The target was a flavodoxin-like domain-containing protein from Eubacteriales, possibly represented here by a single domain.

Target sequence: MIEKKILVAYFTASEGRVTERVAKNLAAAVSGDIFEIAAKDRYTKADINWVNPLSRCNKEKLGKKDVEIAGKLQNIQDYDLILIGFPVWYGGAPNIINTFLKGYDFSGKKIALFATSGGGGMGRSKEKLQSLLPNARIMGAKLFKIKAGSDEMRAWVEEMQ

The starting minibinder had 63 residues, arranged as two helices joined by a loop.

Starting sequence: SPLRKYIDASIIFYEEYLAYYQRDLKKLKSGADKDDDETKMFIKNTKEDIRKAKKVIKELKAQ

The predicted pose of the binder on its target:
């Protein structure tokens, strides 16, 4: 019996680390490995204050800046399914997700997106991120509520396989 | 000037973001789980974010 290898890769920036909490629950639910997509320069509360036009997150979004990642996953080729998680920023994925997608060869891999949000949906995240992955397929995208349980998570991941 | 260009770009950006939140609010209010407690919290947060976006746009346009 060949067991599928699943990676849960996630970016989290809020003080409560909400996306991290969801990612860890997801990895436990599906017996996946976990990897933090950590910014080389970690975000502060002021950095993610989107109502300030001069905040780091606003300047990065408007300038379309690539955000450098601290560290490199050495064995990404071992995984059959890669789940990529992020908080929704400006109706989509934070720019650091672009850096992650550009940093590895995902050819032949299945990818699925999950996100957390205080109020907004995922917008056009799937389409925009798919354009960075000409040789891999984003199987789907799911916005998880904070209260999402193990059964919901397992069912979703089964659909992505 | 570089500052004027940044302000003008920011206005466009926040206006797009406001429109996104307004569309998302409509979807949340009409969705099958609109009475769920977490969805009610999302509706409240989205309304507040719409108010904040409108305020930022107004302040930027006054520059």
């Amino acid at each position: 019996m060949i067991e599928k290898k699943i990676l849960v890769a996630y970016f989290t920036a809020s003080e409560g680390r909400v996306t991290e909490r969801v990612a860890k629950n997801l990895a436990a639910a599906v017996s996946g490995d976990i990897f933090e997509i950590a910014a080389k320069d970690r975000y502060t509360k002021a950095d993610i204050n989107w109502v300030n036009p001069l905040s780091r997150c606003n300047k990065e979004k408007l300038g379309k800046k690539d955000v450098e990642i601290a560290g490199k996953l050495q064995n990404i080729q071992d995984y059959d399914l890669i789940l990529i998680g992020f908080p929704v920023w400006y109706g989509g994925a934070p720019n650091i997700i672009n850096t992650f997608l550009k940093g590895y060869d995902f050819s032949g891999k299945k990818i699925a997106l999950f996100a957390t949000s205080g109020g907004g949906g995922m917008g056009r995240s799937k389409e925009k991120l798919q354009s960075l992955l000409p040789n891999a397929r984003i199987m789907g995208a799911k916005l998880f509520k904070i209260k999402a349980g193990s059964d919901e998570m397992r069912a979703w991941v089964e659909e992505m396989q | 000037s570089p500052l004027r260009k940044y302000i003008d770009a920011s206005i466009i950006f926040y206006e797009e973001y406001l429109a996104y939140y307004q569309r998302d609010l409509k979807k949340l209010k009409s969705g099958a789980d609109k009475d769920d407690d977490e969805t009610k919290m999302f509706i409240k947060n989205t309304k507040e974010d719409i108010r904040k976006a409108k305020k930022v746009i107004k302040e930027l346009k006054a520059q």

The site on the target comprised a loop from Trp50 to Leu54, a helical stretch from Asn58 to Leu62, a patch around Tyr90, a glycine-rich loop from Ser117 to Gly121, and Lys145 to Lys147. All structures and all gains, losses and neutral effects described here were computed, not measured. Each design was made from the best one so far, called the reference. Mutated residues belong to the binder, and their contact partners to the target.

## Tyr17Phe and Val56Glu

In the first helix, Tyr17 packed against Trp50 and Tyr90 and hydrogen-bonded to the Tyr90 backbone. In the second, Val56 touched Val51. In the model, Tyr17Phe with Val56Glu left the binder far worse at binding. The complex could not be placed reliably, so contacts offered no explanation, although a charge beside nonpolar Val51 may have been costly.

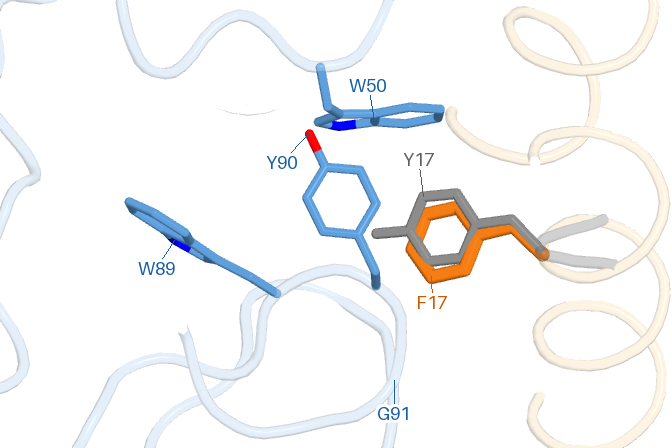
Tyr17Phe near target Trp50 and Tyr90, with the old side chain gray, the new one orange and target residues blue. Throughout, dashed lines are the polar contacts of just the one model drawn; some don't hold up in repeat predictions, and the text doesn't count them.

## Ser10Ile and Asp49Tyr

Ser10, in the first helix, grazed Leu62, while Asp49, in the second, lay against Trp50. Between the reference and the Ser10Ile/Asp49Tyr design, neither was predicted to bind better. Ile10 packed against Asn58 and Leu62, and Tyr49 stayed on Trp50. Binder Val56 lost Val51, perhaps offsetting the added packing.

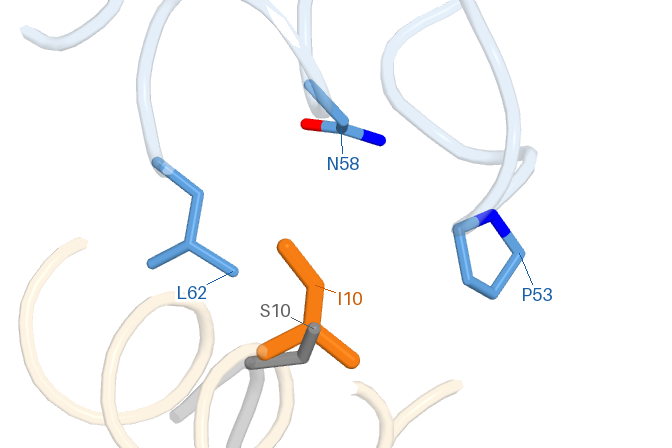
Ser10Ile with target Pro53, Asn58 and Leu62.

## Tyr14Met and Tyr20Leu

Tyr14, in the first helix, packed against Trp50 and Pro53 and hydrogen-bonded to Asn58 and the Trp50 backbone. Tyr20 lay along Gly91 and the glycine-rich loop, bonding to the Gly121 backbone. Predicted binding of the Tyr14Met/Tyr20Leu design trailed that of the reference. Met14 touched Val51 and Pro53, and Leu20 only brushed Tyr90 and Gly91. Both nonpolar replacements gave up hydrogen bonds, so either could have been responsible.

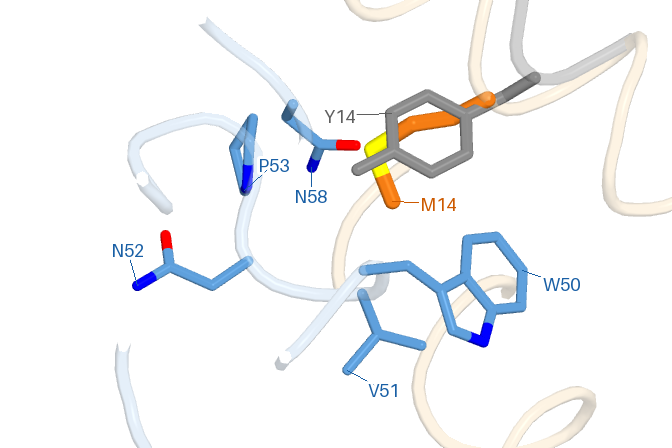
Tyr14Met with target Trp50 to Pro53 and Asn58.

## Tyr6Phe and Phe13Arg

Early in the first helix, Tyr6 bonded to the Pro53 backbone and contacted Pro53, Leu54, Lys59 and Leu62. Phe13 rested on Lys61, Leu62 and Tyr90. The computed binding of Tyr6Phe/Phe13Arg was judged worse than that of the reference. Phe6 lost the hydrogen bond, while Arg13 bonded to Asn58 but left Leu62 and Tyr90. Its positive charge beside Lys61 may also have hurt.

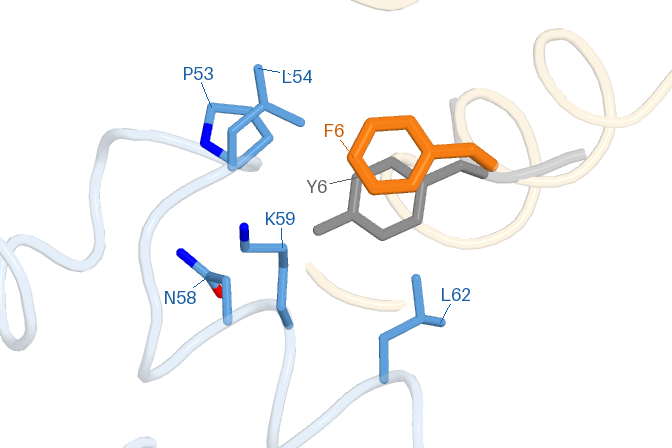
Tyr6Phe with target Pro53, Leu54, Lys59 and Leu62.

## Phe13Met and Asp24Ser

Phe13 sat against Lys61, Leu62 and Tyr90, and Asp24, later in that helix, touched Gly120 and bonded to the Gly121 backbone. With Phe13Met and Asp24Ser, predicted binding went up, and this design became the reference. Met13 kept all three partners, Ser24 only skimmed Gly120, and binder Leu28 reached Gly119. A flexible methionine may have fitted better, or serine may have avoided burying a charge.

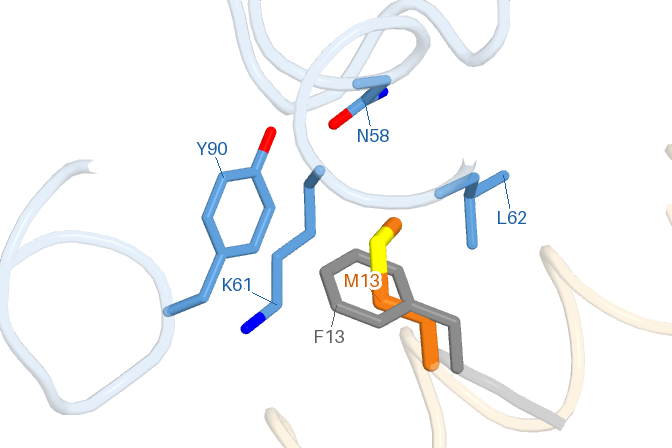
Phe13Met with target Lys61, Leu62 and Tyr90.

## Tyr21Phe and Phe42Met

Tyr21, in the first helix, touched Trp50, and Phe42, in the second, touched Gly119. In the model, Tyr21Phe with Phe42Met made the binder better at binding, and both were carried forward. Phe21 reached Tyr90 as well as Trp50, and Met42 covered Gly118 and Gly119. Binder Tyr17 exchanged its bond to Tyr90 for one to Asn58. Closer nonpolar packing was a plausible cause, though neither mutation was tested alone.

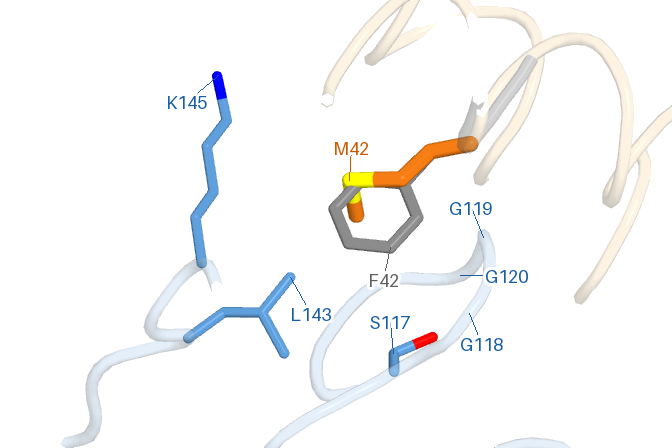
Phe42Met with target Ser117 to Gly120 and Lys145.

## Tyr20Arg and Ala53Asn

Tyr20 now contacted Val88, Tyr90, Gly91 and Gly121, retaining its bond to the Gly121 backbone. Ala53, in the second helix, packed against Trp50. Of the reference and the Tyr20Arg/Ala53Asn design, the better predicted binder was the reference. Arg20 bonded to the Tyr90 backbone instead and lay near the like-charged Lys128. Asn53 stayed on Trp50, but binder Tyr17 lost that contact. Repulsion, the lost Gly121 bond or crowding at Trp50 could each have contributed.

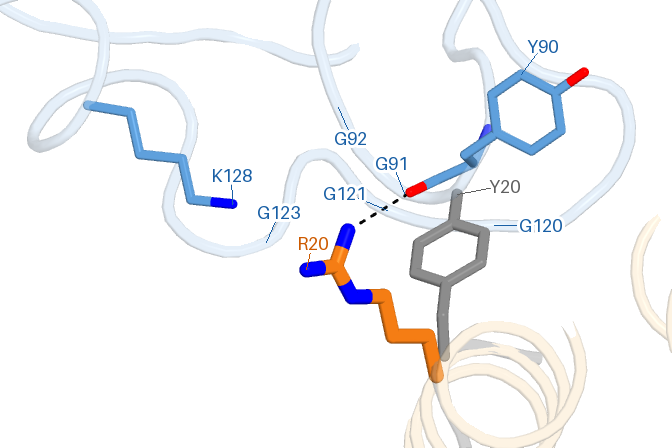
Tyr20Arg with target Tyr90, Gly91, Gly121 and Lys128.

## Ser10Asp and Ala53Asp

Ser10 lightly touched Pro53 and Leu62, and Ala53 lay against Trp50. Predicted binding of Ser10Asp/Ala53Asp fell far below that of the reference. The binder adopted a different pose, in which neither aspartate held a stable contact. Carboxylates facing largely nonpolar surfaces probably disfavored the original arrangement.

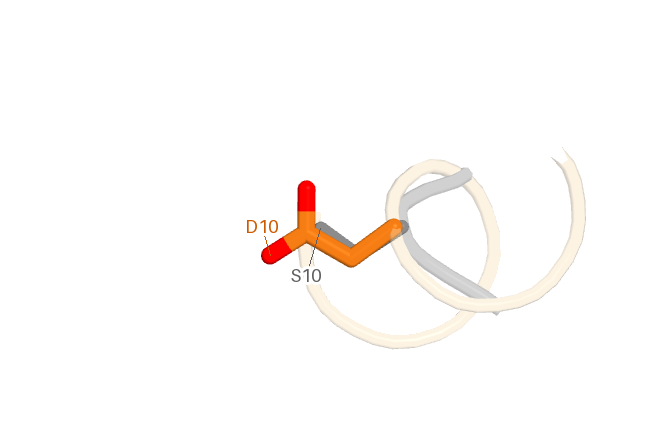
Ser10Asp, with the old binder laid onto the new pose and no target residue near enough to draw.

## Ala19Gly and Lys29Gln

Ala19 and Lys29, both in the first helix, had no persistent target contacts. The computed binding of Ala19Gly/Lys29Gln was judged about equivalent to that of the reference. The new residues also lacked contacts, suggesting that both positions lay outside the interface.

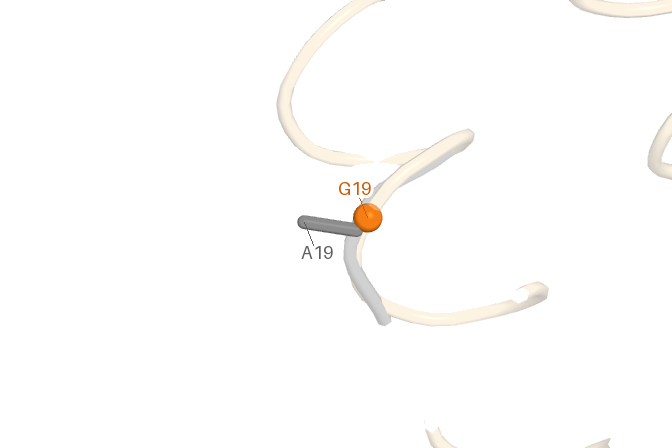
Ala19Gly, with no target residue near enough to draw.

## Tyr14Leu and Phe21Lys

Tyr14 packed against Trp50 and Pro53 and bonded to Asn58 and the backbones of Trp50 and Val51. Phe21 touched Trp50 and Tyr90. With Tyr14Leu and Phe21Lys, predicted binding went down sharply. Leu14 retained only Trp50, and Lys21 had no lasting partner. The loss probably reflected the missing hydrogen bonds, the missing aromatic packing, or both.

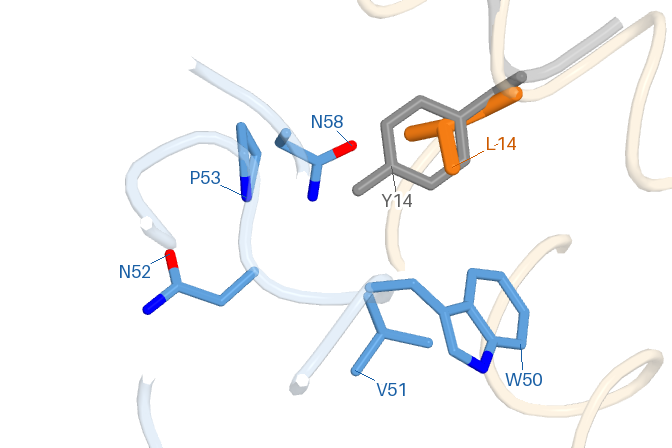
Tyr14Leu with target Trp50 to Pro53 and Asn58.

## Tyr17Leu

Tyr17 contacted Trp50, Lys61 and Tyr90 and bonded to Asn58. In the model, Tyr17Leu improved binding, and the design became the reference. Leu17 kept Trp50 and Tyr90, while binder Met13 regained Tyr90 and binder Tyr6 and Leu60 packed against Pro53. The smaller side chain may have let the helices settle better. Since the hydroxyl proved dispensable, its removal alone seemed unlikely to explain the earlier Tyr17Phe/Val56Glu result.

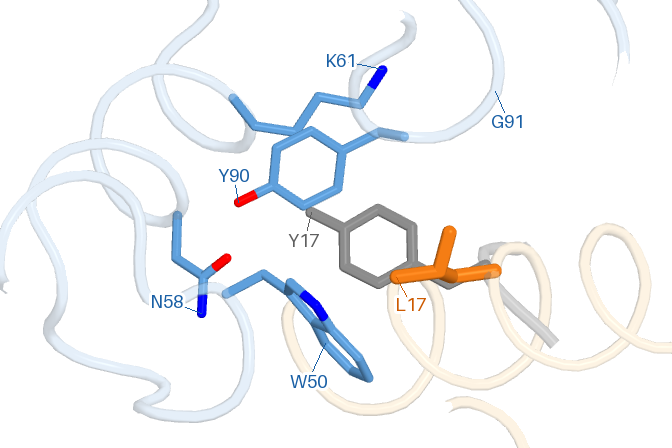
Tyr17Leu with target Trp50, Asn58, Lys61 and Tyr90.

## Thr39Gln and Met42His

In the second helix, Thr39 hydrogen-bonded to Lys145, and Met42 covered Gly118 and Gly119. Neither the reference nor the Thr39Gln/Met42His design emerged as the better predicted binder. Gln39 only grazed Lys145, and His42 kept just Gly118. The lost contacts apparently mattered little, perhaps because binder Asp33 and Asp36 also engaged Lys145.

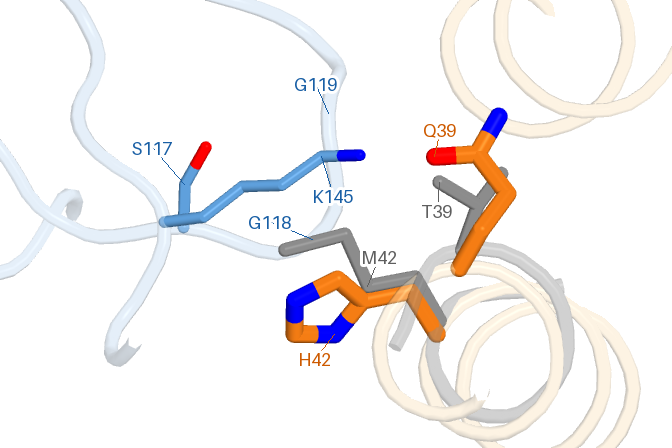
Met42His and Thr39Gln with target Ser117 to Gly119 and Lys145.

## Tyr14Glu

Tyr14 still linked the Trp50 loop to Asn58 through packing and hydrogen bonds. Predicted binding of the Tyr14Glu design lagged far behind that of the reference. Glu14 touched only Trp50 and reproduced none of the bonds. This single mutation isolated the importance of the position, which probably needed both the ring and the hydroxyl of tyrosine.

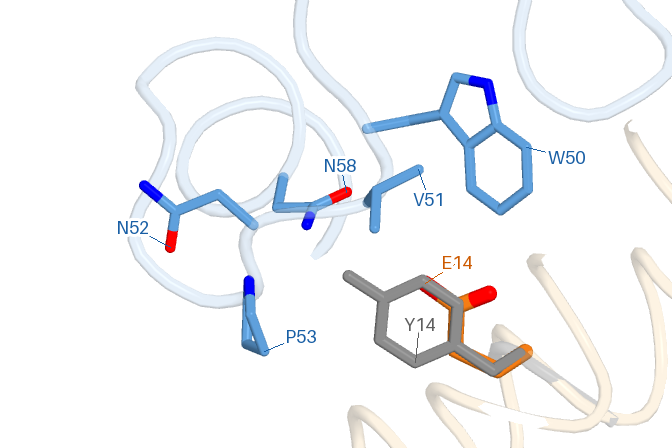
Tyr14Glu with target Trp50 to Pro53 and Asn58.

## Ala53Met

Ala53 presented its methyl group to Trp50. The computed binding of Ala53Met was judged worse than that of the reference. Met53 still touched Trp50, but binder Lys52 no longer did. Together with the asparagine and aspartate designs, this suggested room for only a small side chain.

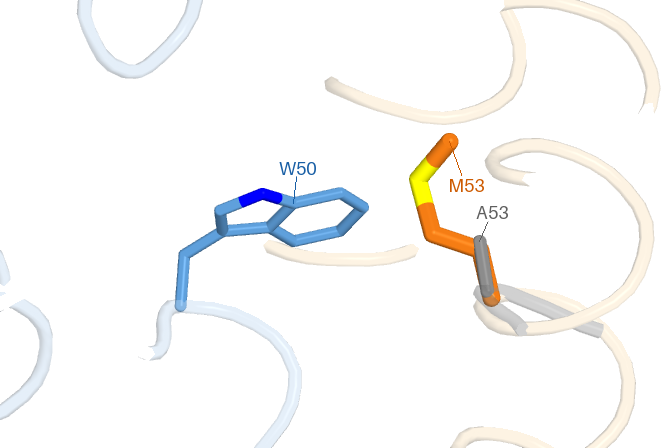
Ala53Met with target Trp50.

## Leu28Val

Leu28, near the end of the first helix, packed against Gly119. With Leu28Val, predicted binding stayed about level. Val28 kept Gly119, binder Tyr20 gained a bond to the Gly118 backbone, and binder Met42 lost Gly119. The shorter side chain seemed to redistribute contacts without net benefit.

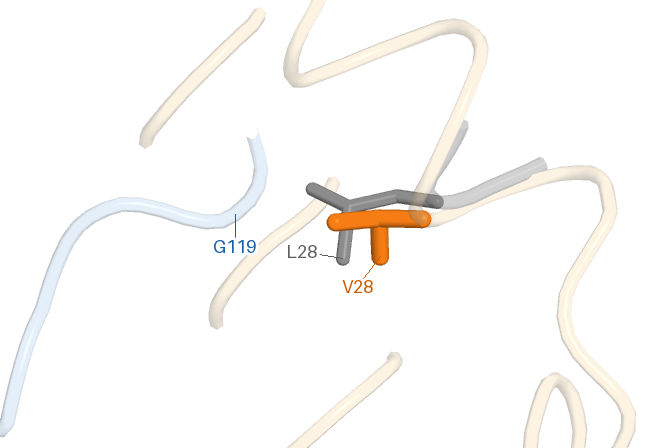
Leu28Val with target Gly119.

## Tyr14Trp and Asp49Lys

Tyr14 bonded to Asn58 and the Trp50 and Val51 backbones, and both it and Asp49 packed against Trp50. In the model, Tyr14Trp with Asp49Lys left the binder far worse at binding. Trp14 kept the Asn58 bond but lost the backbone bonds and its packing on Pro53. Lys49 remained on Trp50, which binder Ala53 no longer touched. The bulkier ring probably fitted poorly, although the charge reversal could have contributed.

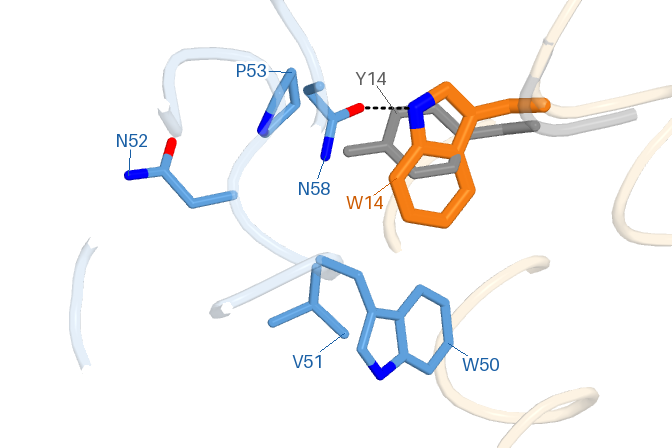
Tyr14Trp with target Trp50 to Pro53 and Asn58.

## Tyr20Asn

Tyr20 packed against Gly91 and Gly120 and bonded to the Gly121 backbone. Predicted binding of the Tyr20Asn design resembled that of the reference, which was retained. Asn20 preserved the bond without the packing, and binder Phe21 reached Gly120. As the leucine and arginine designs had both lost this bond, it may have mattered more than the ring.

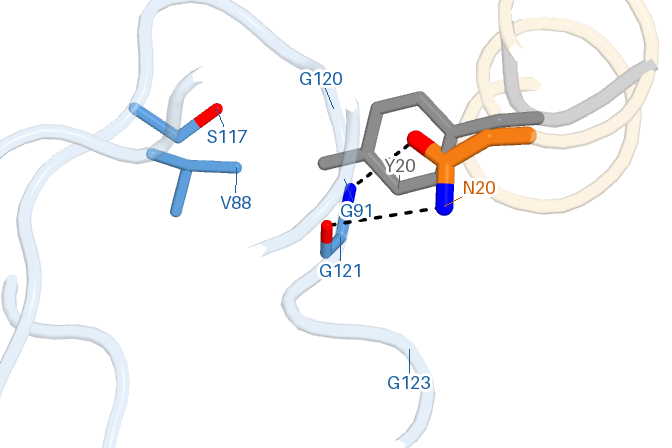
Tyr20Asn with target Gly91, Gly120 and Gly121.

## The resulting binder

The best design carried Phe13Met, Tyr17Leu, Tyr21Phe, Asp24Ser and Phe42Met. Its predicted binding was far better than that of the starting design, and its interface was modelled with confidence.

Final sequence: SPLRKYIDASIIMYEELLAYFQRSLKKLKSGADKDDDETKMMIKNTKEDIRKAKKVIKELKAQ

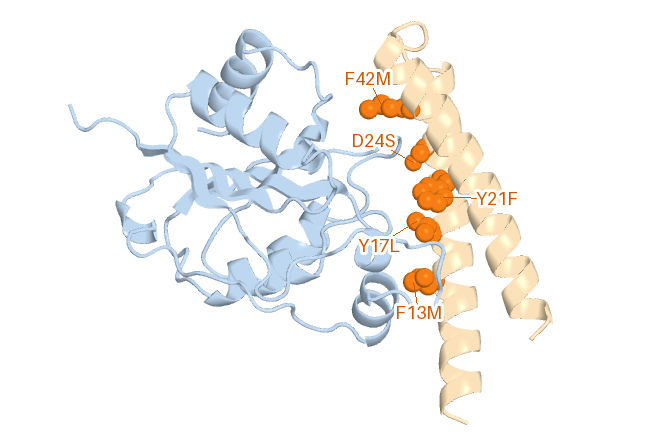
The final complex, with the target pale blue, the binder pale orange and side chains that differ from the start as orange spheres.

## What the predictions favored

The predictions favored a binder built around Tyr14, whose ring packed against target Trp50 and Pro53 while it bonded to the loop backbone and Asn58. Every design replacing it fared worse. Around it they favored nonpolar side chains against target Trp50, Leu62 and Tyr90, namely Met13, Leu17, Phe21 and a small Ala53. Of the adopted mutations, only Tyr17Leu was shown to help on its own.

At the target's glycine-rich loop, the models favored a hydrogen-bonding residue at binder position 20, either tyrosine or asparagine, and tolerated some variation at 28 and 42. Binder Tyr6 held Pro53 on one flank, and Asp33, Asp36 and Glu38 engaged Lys145 to Lys147 on the other, although none was tested individually.

The predictions argued against enlarging binder position 53 and against new charges facing the target's nonpolar patches or lysines. Designs introducing a charge at binder position 10, 13, 14, 20, 21, 53 or 56 all had weaker predicted binding, though most also carried a second mutation.